# Side-chain swaps in a minibinder against an archaeal PIN protein

The target was a PIN protein from Archaea: MMKKMIEEKKSYFLDSYAIIEIIKGNKNYAIFLDYILASTKWNLFEVYYFLLKMYGENEAINQYNNFITNIIDIKDEHIFAAAEFRFVNTKNDISYIDALGYKIAEIEGFKFLTGDKEFKNMPNVEFVK

The starting minibinder was: NKEARKIARDFKKYLKKAKKVLAKIDPNDKKVKKLAKRYRIFKQMYENFADMIKKGGAPNLSLAGMNAKLAKELLEKLRAYYALKKAEAQ

Structure prediction before any mutation:
């Protein structure tokens, strides 16, 4: 009984696709808004660029400000792990930013939340379209 | 803005209290290490939020409010675990 009361709240690392789908109001992502959500400034870079193209600067700045509070720092160990992961997985067409997010999720104890099919069958992945 | 400052005060308060509870528990305990990792994540999130307010930004209060609420839940979990470990140490 007492151990179940101490159970860790579910936590997800949002890739850029997931952030964009949350912004678009994709109902498949609504359940995740009640959990611990994290990402990096590099994911926000991609989100900002997408929103700038699609909706203009005002919306892009607003959404950047919306998610900045959920940004975590990138440590050296994240970089080393992500580069090594991508090095051995070059045929999987995985971007640098996704490799970084995937390894941050592993190291920091998040599940990697993504709509990218390249990750669908990988461990520690919540695949949502 | 007024609501953003209230969220920041509450968020900071929960983190300060969580840090004090963490200091009372064996840092080598496997569960404590996991809870300490969550504390550090919320601390980073608080610092980002506070920095945006300091720079005059307009952060999203829904996400920031949720982070503060989840930090409060972390504090409650830490207090429960401390009570459990204290009882086991007798």
């Amino acid at each position: 009984m007492m151990k179940k009361m101490i159970e860790e709240k579910k936590s997800y690392f949002l890739d850029s696709y997931a952030i964009i789908e949350i912004i678009k109001g994709n109902k498949n992502y609504a359940i995740f808004l009640d959990y611990i959500l994290a990402s990096t400034k590099w994911n926000l870079f991609e989100v900002y660029y997408f929103l700038l193209k699609m909706y203009g600067e005002n919306e892009a700045i607003n959404q950047y400000n919306n998610f900045i509070t959920n940004i975590i720092d990138i440590k050296d160990e994240h970089i080393f792990a992500a580069a090594e992961f991508r090095f051995v997985n070059t045929k999987n067409d995985i971007s640098y930013i996704d490799a970084l997010g995937y390894k941050i999720a592993e190291i920091e104890g998040f599940k990697f939340l993504t709509g990218d099919k390249e990750f669908k069958n990988m461990p520690n992945v919540e695949f949502v379209k | 803005n007024k609501e953003a400052r209230k969220i920041a005060r509450d968020f900071k308060k929960y983190l300060k209290k969580a840090k004090k509870v963490l200091a009372k528990i064996d840092p080598n305990d496997k569960k404590v290490k996991k809870l300490a990792k969550r504390y550090r994540i919320f601390k980073q999130m608080y610092e980002n939020f506070a920095d945006m307010i300091k720079k005059g930004g307009a952060p999203n209060l829904s996400l920031a409010g949720m982070n503060a609420k989840l930090a409060k839940e972390l504090l409650e979990k830490l207090r429960a675990y401390y009570a459990l470990k204290k009882a086991e140490a007798q």

All structures and outcomes described here were computed from a structural model, so they are plausible predictions that have not been checked by measurement.

## Ile41Met

Ile41Met, in the binder's second helix, was predicted to be neutral for binding. Isoleucine lay against the target's Ile72 and Phe110. The longer methionine kept these contacts and also reached target Ile36, while binder Arg38 gained a contact with Phe110. This hydrophobic patch seemed to accept either side chain, and the extra contacts brought no clear benefit. The starting design remained the running best.

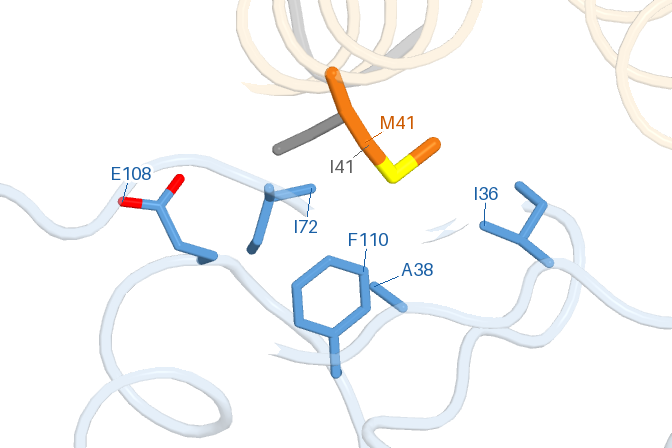
Ile41Met near target Ile36, Ile72 and Phe110, with the old side chain in gray, the new one in orange and target residues in blue. Here and below, any dashes link polar atoms that lie close in one sampled model; the text counts only contacts that most of the models share.

## Gly57Ile

With Gly57Ile, the binder was predicted to hold the target far more firmly. Glycine, in the loop between the second and third helices, had made no lasting contact. Isoleucine rested against target Asn65, and binder Met66 also came to touch target Asp34. The new side chain probably extended the interface, and it may have steadied the loop, since isoleucine allows far fewer backbone shapes than glycine. This candidate became the running best.

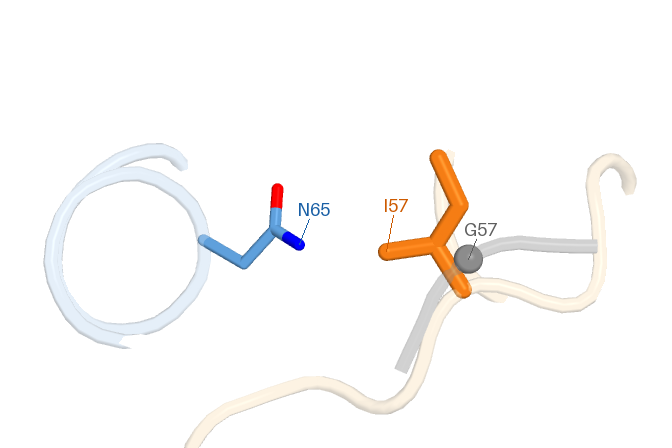
Gly57Ile beside target Asn65.

## Arg38Ala

Arg38Ala gave a much worse binder in the model. From the second helix, arginine had formed hydrogen bonds to target Ser11 and to the backbone of target Glu108 and Gly109. Alanine kept none of them, and the salt bridge between binder Glu73 and target Lys9 also disappeared. The site apparently needed the reach and hydrogen-bond donors of arginine, which a methyl group cannot supply. Arg38 was retained.

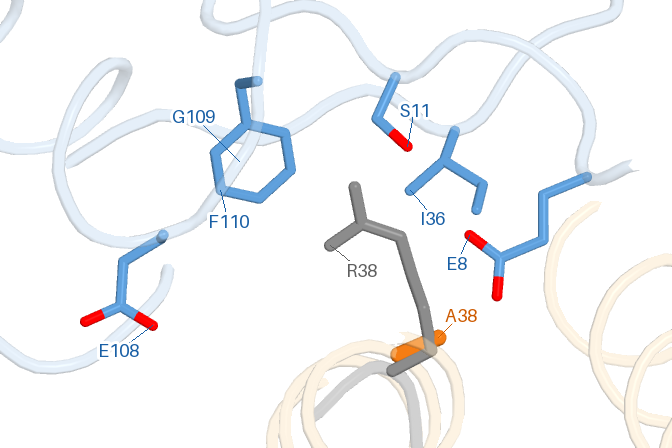
Arg38Ala with target Ser11, Glu108 and Gly109.

## Met45Ser

For the Met45Ser candidate, the predicted strength of binding shrank sharply. Methionine, in the second helix, had nestled against target Ala38, Thr69 and Asn70, whereas serine offered only a hydrogen bond to the backbone of Thr69. Binder Asn48, Leu63 and Met66 also lost their packing against target Thr69, Phe67 and Asp34, respectively. These wider losses suggested that methionine's nonpolar bulk helped seat both helices. The swap was dropped.

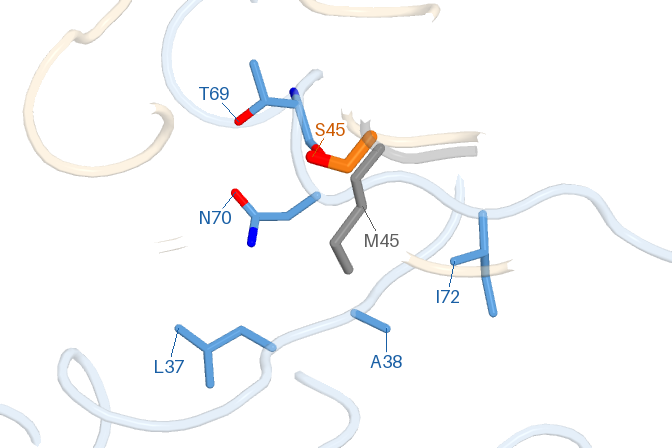
Met45Ser facing target Ala38, Thr69 and Asn70.

## Leu63Phe

Leu63Phe, in the binder's third helix, was neutral for computed binding. Leucine had leaned on target Phe67, and phenylalanine preserved that contact while also touching target Asn66. Both offered the target's aromatic ring a hydrophobic partner, which may explain why they performed alike. The running best kept its leucine.

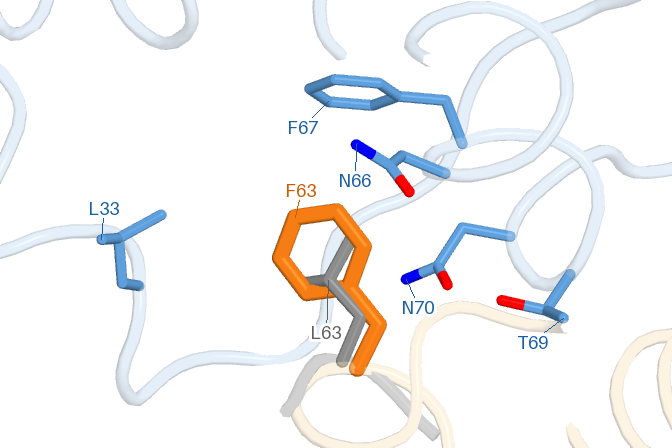
Leu63Phe near target Asn66 and Phe67.

## Leu63Asn

With Leu63Asn, the modelled binder held the target less firmly. Asparagine gave up the contact with target Phe67 and instead formed hydrogen bonds to target Thr69, Asn70 and the backbone of Asn66. Binder Ile57 and Met66 also lost touch with target Asn65 and Asp34. Polar groups must shed water before they pair at an interface, so the new bonds probably repaid only part of the lost hydrophobic packing. This candidate was set aside.

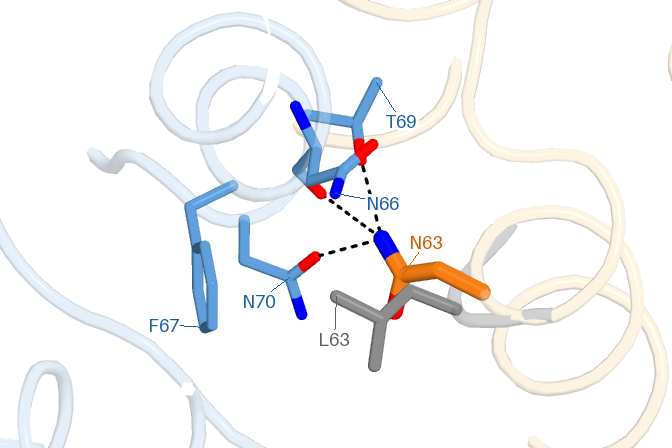
Leu63Asn among target Asn66, Phe67, Thr69 and Asn70.

## Leu63Thr

Leu63Thr made for a far worse binder by prediction. The short, branched threonine lost target Phe67 and merely grazed Asn66, Thr69 and Asn70, apparently supplying neither leucine's packing nor asparagine's hydrogen bonds. Elsewhere, binder Lys34 gained a salt bridge to target Glu8, and binder Asn48 a hydrogen bond to the backbone of target Thr69, but these did not rescue the candidate. Leucine stayed.

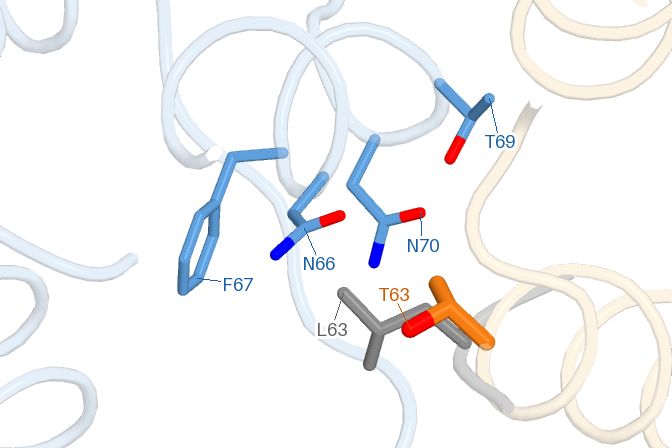
Leu63Thr with target Asn66, Phe67, Thr69 and Asn70.

## Leu63Asp

For the Leu63Asp candidate, computed binding strength fell steeply. Aspartate exchanged the contact with target Phe67 for a hydrogen bond to target Asn70. Binder Met66 parted from target Asp34, and binder Glu73 lost its salt bridge to target Lys9. Aspartate resembles asparagine in shape, so its larger penalty may have reflected the cost of placing a charge beside a hydrophobic surface. The running best was unchanged.

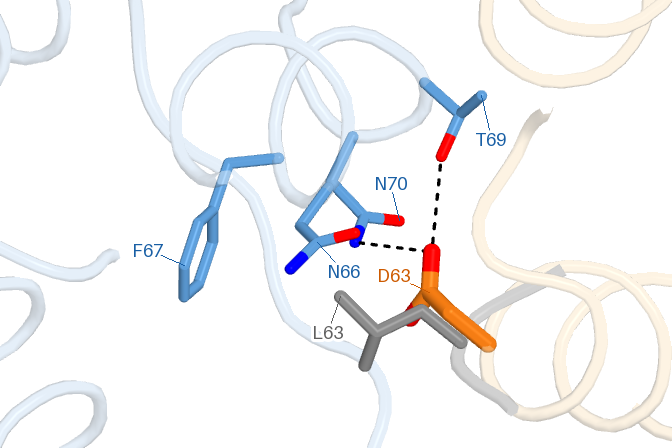
Leu63Asp near target Phe67 and Asn70.

## Lys31Val

Lys31Val, in the binder's second helix, was expected to be neutral for binding. Lysine and valine each touched target Ile6. That contact presumably relied on the hydrocarbon part of lysine, so a small nonpolar residue could serve equally well without the charge. The swap was not carried forward.

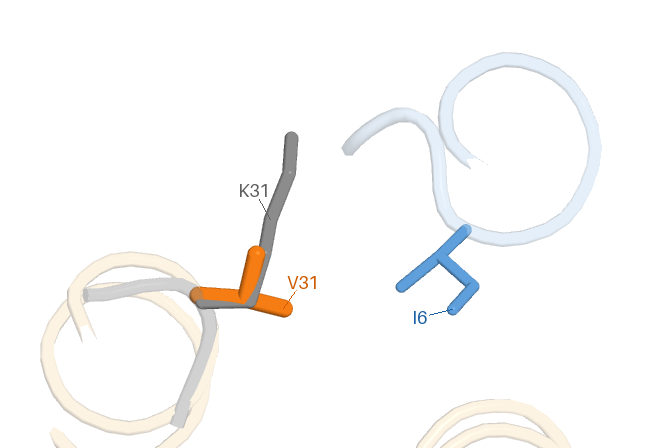
Lys31Val beside target Ile6.

## Asn48Ser

With Asn48Ser, the binder's predicted hold on the target was much weaker. Asparagine, in the second helix, had formed hydrogen bonds to the backbone of target Ile68 and Ile71 while lying against Thr69. Serine kept only the bond to Ile68. Polarity alone seemed insufficient, because the amide could span a stretch of target backbone that a short hydroxyl side chain could not. Asn48 was retained.

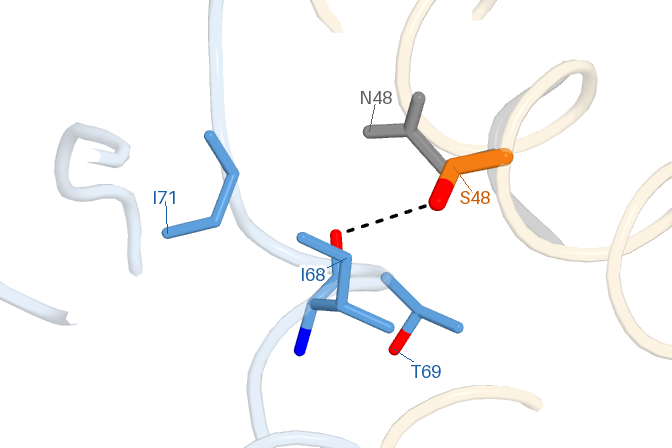
Asn48Ser alongside target Ile68, Thr69 and Ile71.

## Phe49Leu

Phe49Leu yielded a better binder in the model. At this second-helix position, both side chains met target Thr69. Nearby, binder Asn48 gained a hydrogen bond to the backbone of Thr69, while binder Met45 lost its contact with that residue. The smaller leucine may have let the helix settle more comfortably, although the contacts did not clearly explain the gain. This candidate, which also carried Gly57Ile, became the running best.

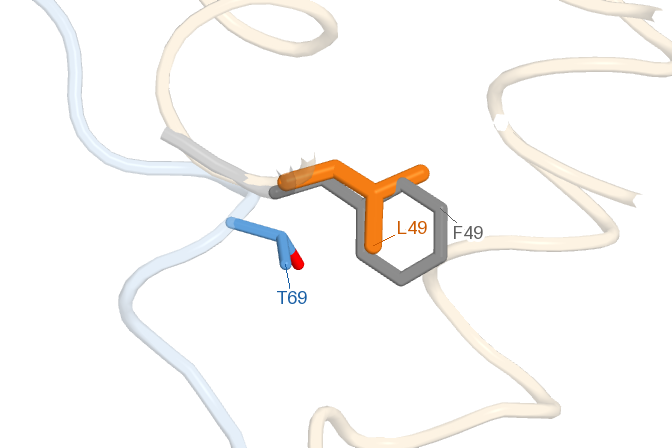
Phe49Leu next to target Thr69.

## Leu70His

For the Leu70His candidate, the predicted strength of binding grew. Leucine, in the third helix, had lain against target Lys9, Tyr35 and Ile36. Histidine preserved those contacts and added a hydrogen bond to the backbone of Tyr35. Its ring can both pack and form hydrogen bonds, which probably suited this partly polar surface. Elsewhere, binder Leu84 gained a contact with target Met2, and binder Asn48 lost its bond to the backbone of target Thr69. The swap joined the running best.

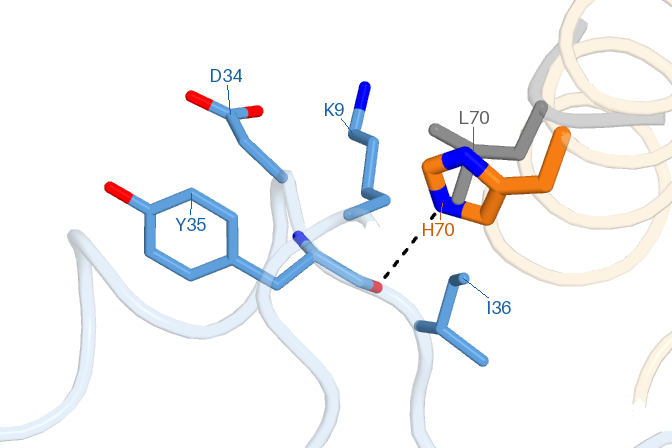
Leu70His with target Lys9, Tyr35 and Ile36.

## Lys37Gly

Lys37Gly, in the binder's second helix, was neutral for modelled binding. Lysine had donated a hydrogen bond to the backbone of target Ile107, and glycine made no persistent contact. Binder Lys31 and Leu84 also came away from target Ile6 and Met2. These interactions apparently contributed little, a reminder that a visible hydrogen bond need not be an important one. The running best kept Lys37.

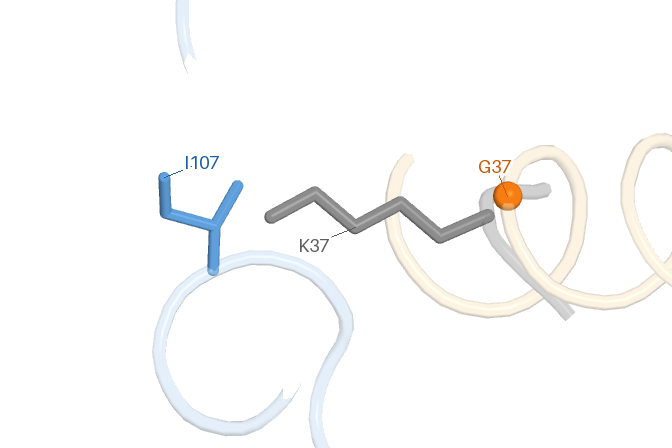
Lys37Gly near target Ile107.

## Met45Glu

With Met45Glu, the binder was predicted to hold the target far less firmly. Methionine had fitted against target Ala38, Thr69 and Asn70, but the glutamate candidate could not be placed reliably on the target, so its contacts could not be interpreted. Burying a charge was a likely cause. Taken with Met45Ser, the result suggested that this position needed both length and nonpolar character. Methionine stayed.

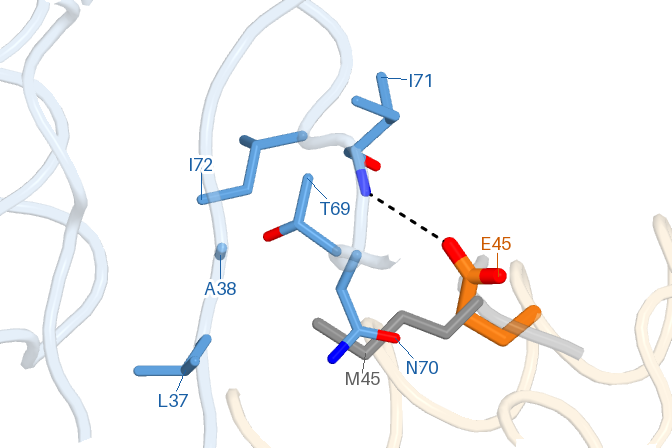
Met45Glu and the site around target Ala38, Thr69 and Asn70.

## Ile57Leu

Ile57Leu brought essentially no change in predicted binding. Isoleucine in the binder's loop had rested against target Asn65, whereas leucine only brushed it. The earlier advantage over glycine therefore may have owed more to a bulkier, less flexible loop than to an exact fit against Asn65. Ile57 remained in the running best.

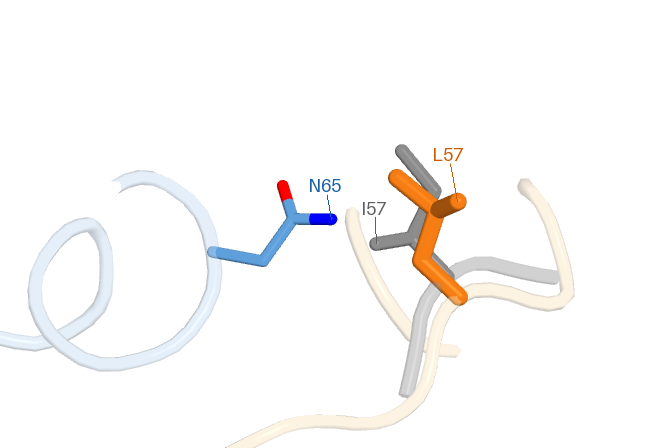
Ile57Leu beside target Asn65.

## Leu84Phe

For the Leu84Phe candidate, computed binding strength held steady. Near the end of the third helix, phenylalanine touched target Met2 just as leucine had, and the larger ring found no new partner. Binder Lys69 also came close to target Lys9, a pairing of like charges whose effect could not be judged separately. The swap was not adopted.

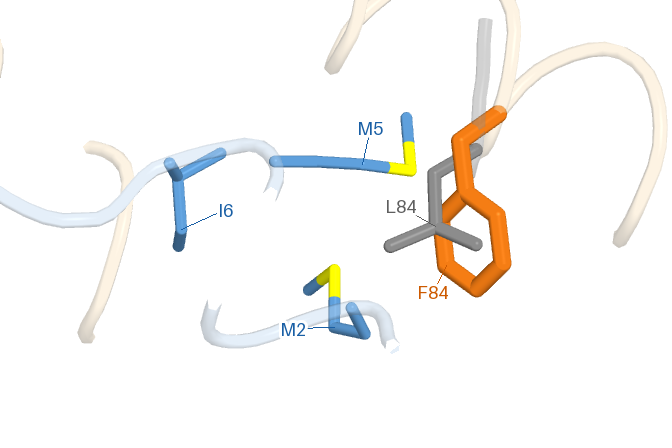
Leu84Phe near target Met2, Met5 and Ile6.

## Gly57Ile+Phe49Leu+Leu70His

The best design overall carried Gly57Ile+Phe49Leu+Leu70His. It was predicted to bind far better than the starting design, and its interface was modelled with confidence.

Its sequence was: NKEARKIARDFKKYLKKAKKVLAKIDPNDKKVKKLAKRYRIFKQMYENLADMIKKGIAPNLSLAGMNAKHAKELLEKLRAYYALKKAEAQ

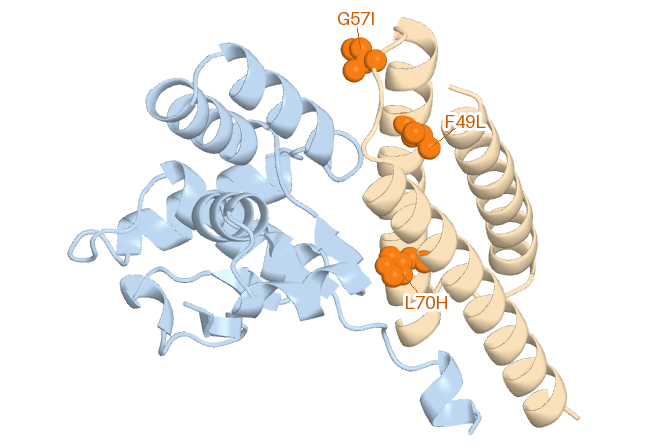
The final complex, with the target in pale blue, the binder in pale orange and the side chains that differ from the start as orange spheres.

## What this target wanted from a binder

The predictions favored an interface carried by binder positions 38, 45 and 48 in the second helix and 63 in the third. Position 38 called for a long hydrogen-bond donor, arginine, to reach target Ser11 and the backbone of Glu108 and Gly109. Position 48 called for asparagine's amide to span the backbone of target Ile68 and Ile71. Nonpolar bulk was preferred at the others, with methionine at 45 and leucine or phenylalanine at 63, against target Phe67.

Around this core, the predictions favored isoleucine or leucine over glycine at binder position 57, leucine over phenylalanine at 49, and histidine at 70, where it combined packing with a hydrogen bond to the backbone of target Tyr35. Binder positions 31, 37, 41 and 84 each tolerated the swap tried there.

The changes to avoid were shortening the binder's Arg38 or Asn48 and putting small polar or acidic residues at 45 or 63. At those nonpolar positions, new hydrogen bonds did not make up for lost packing, and predicted binding was strongest when the hydrophobic contacts stayed intact.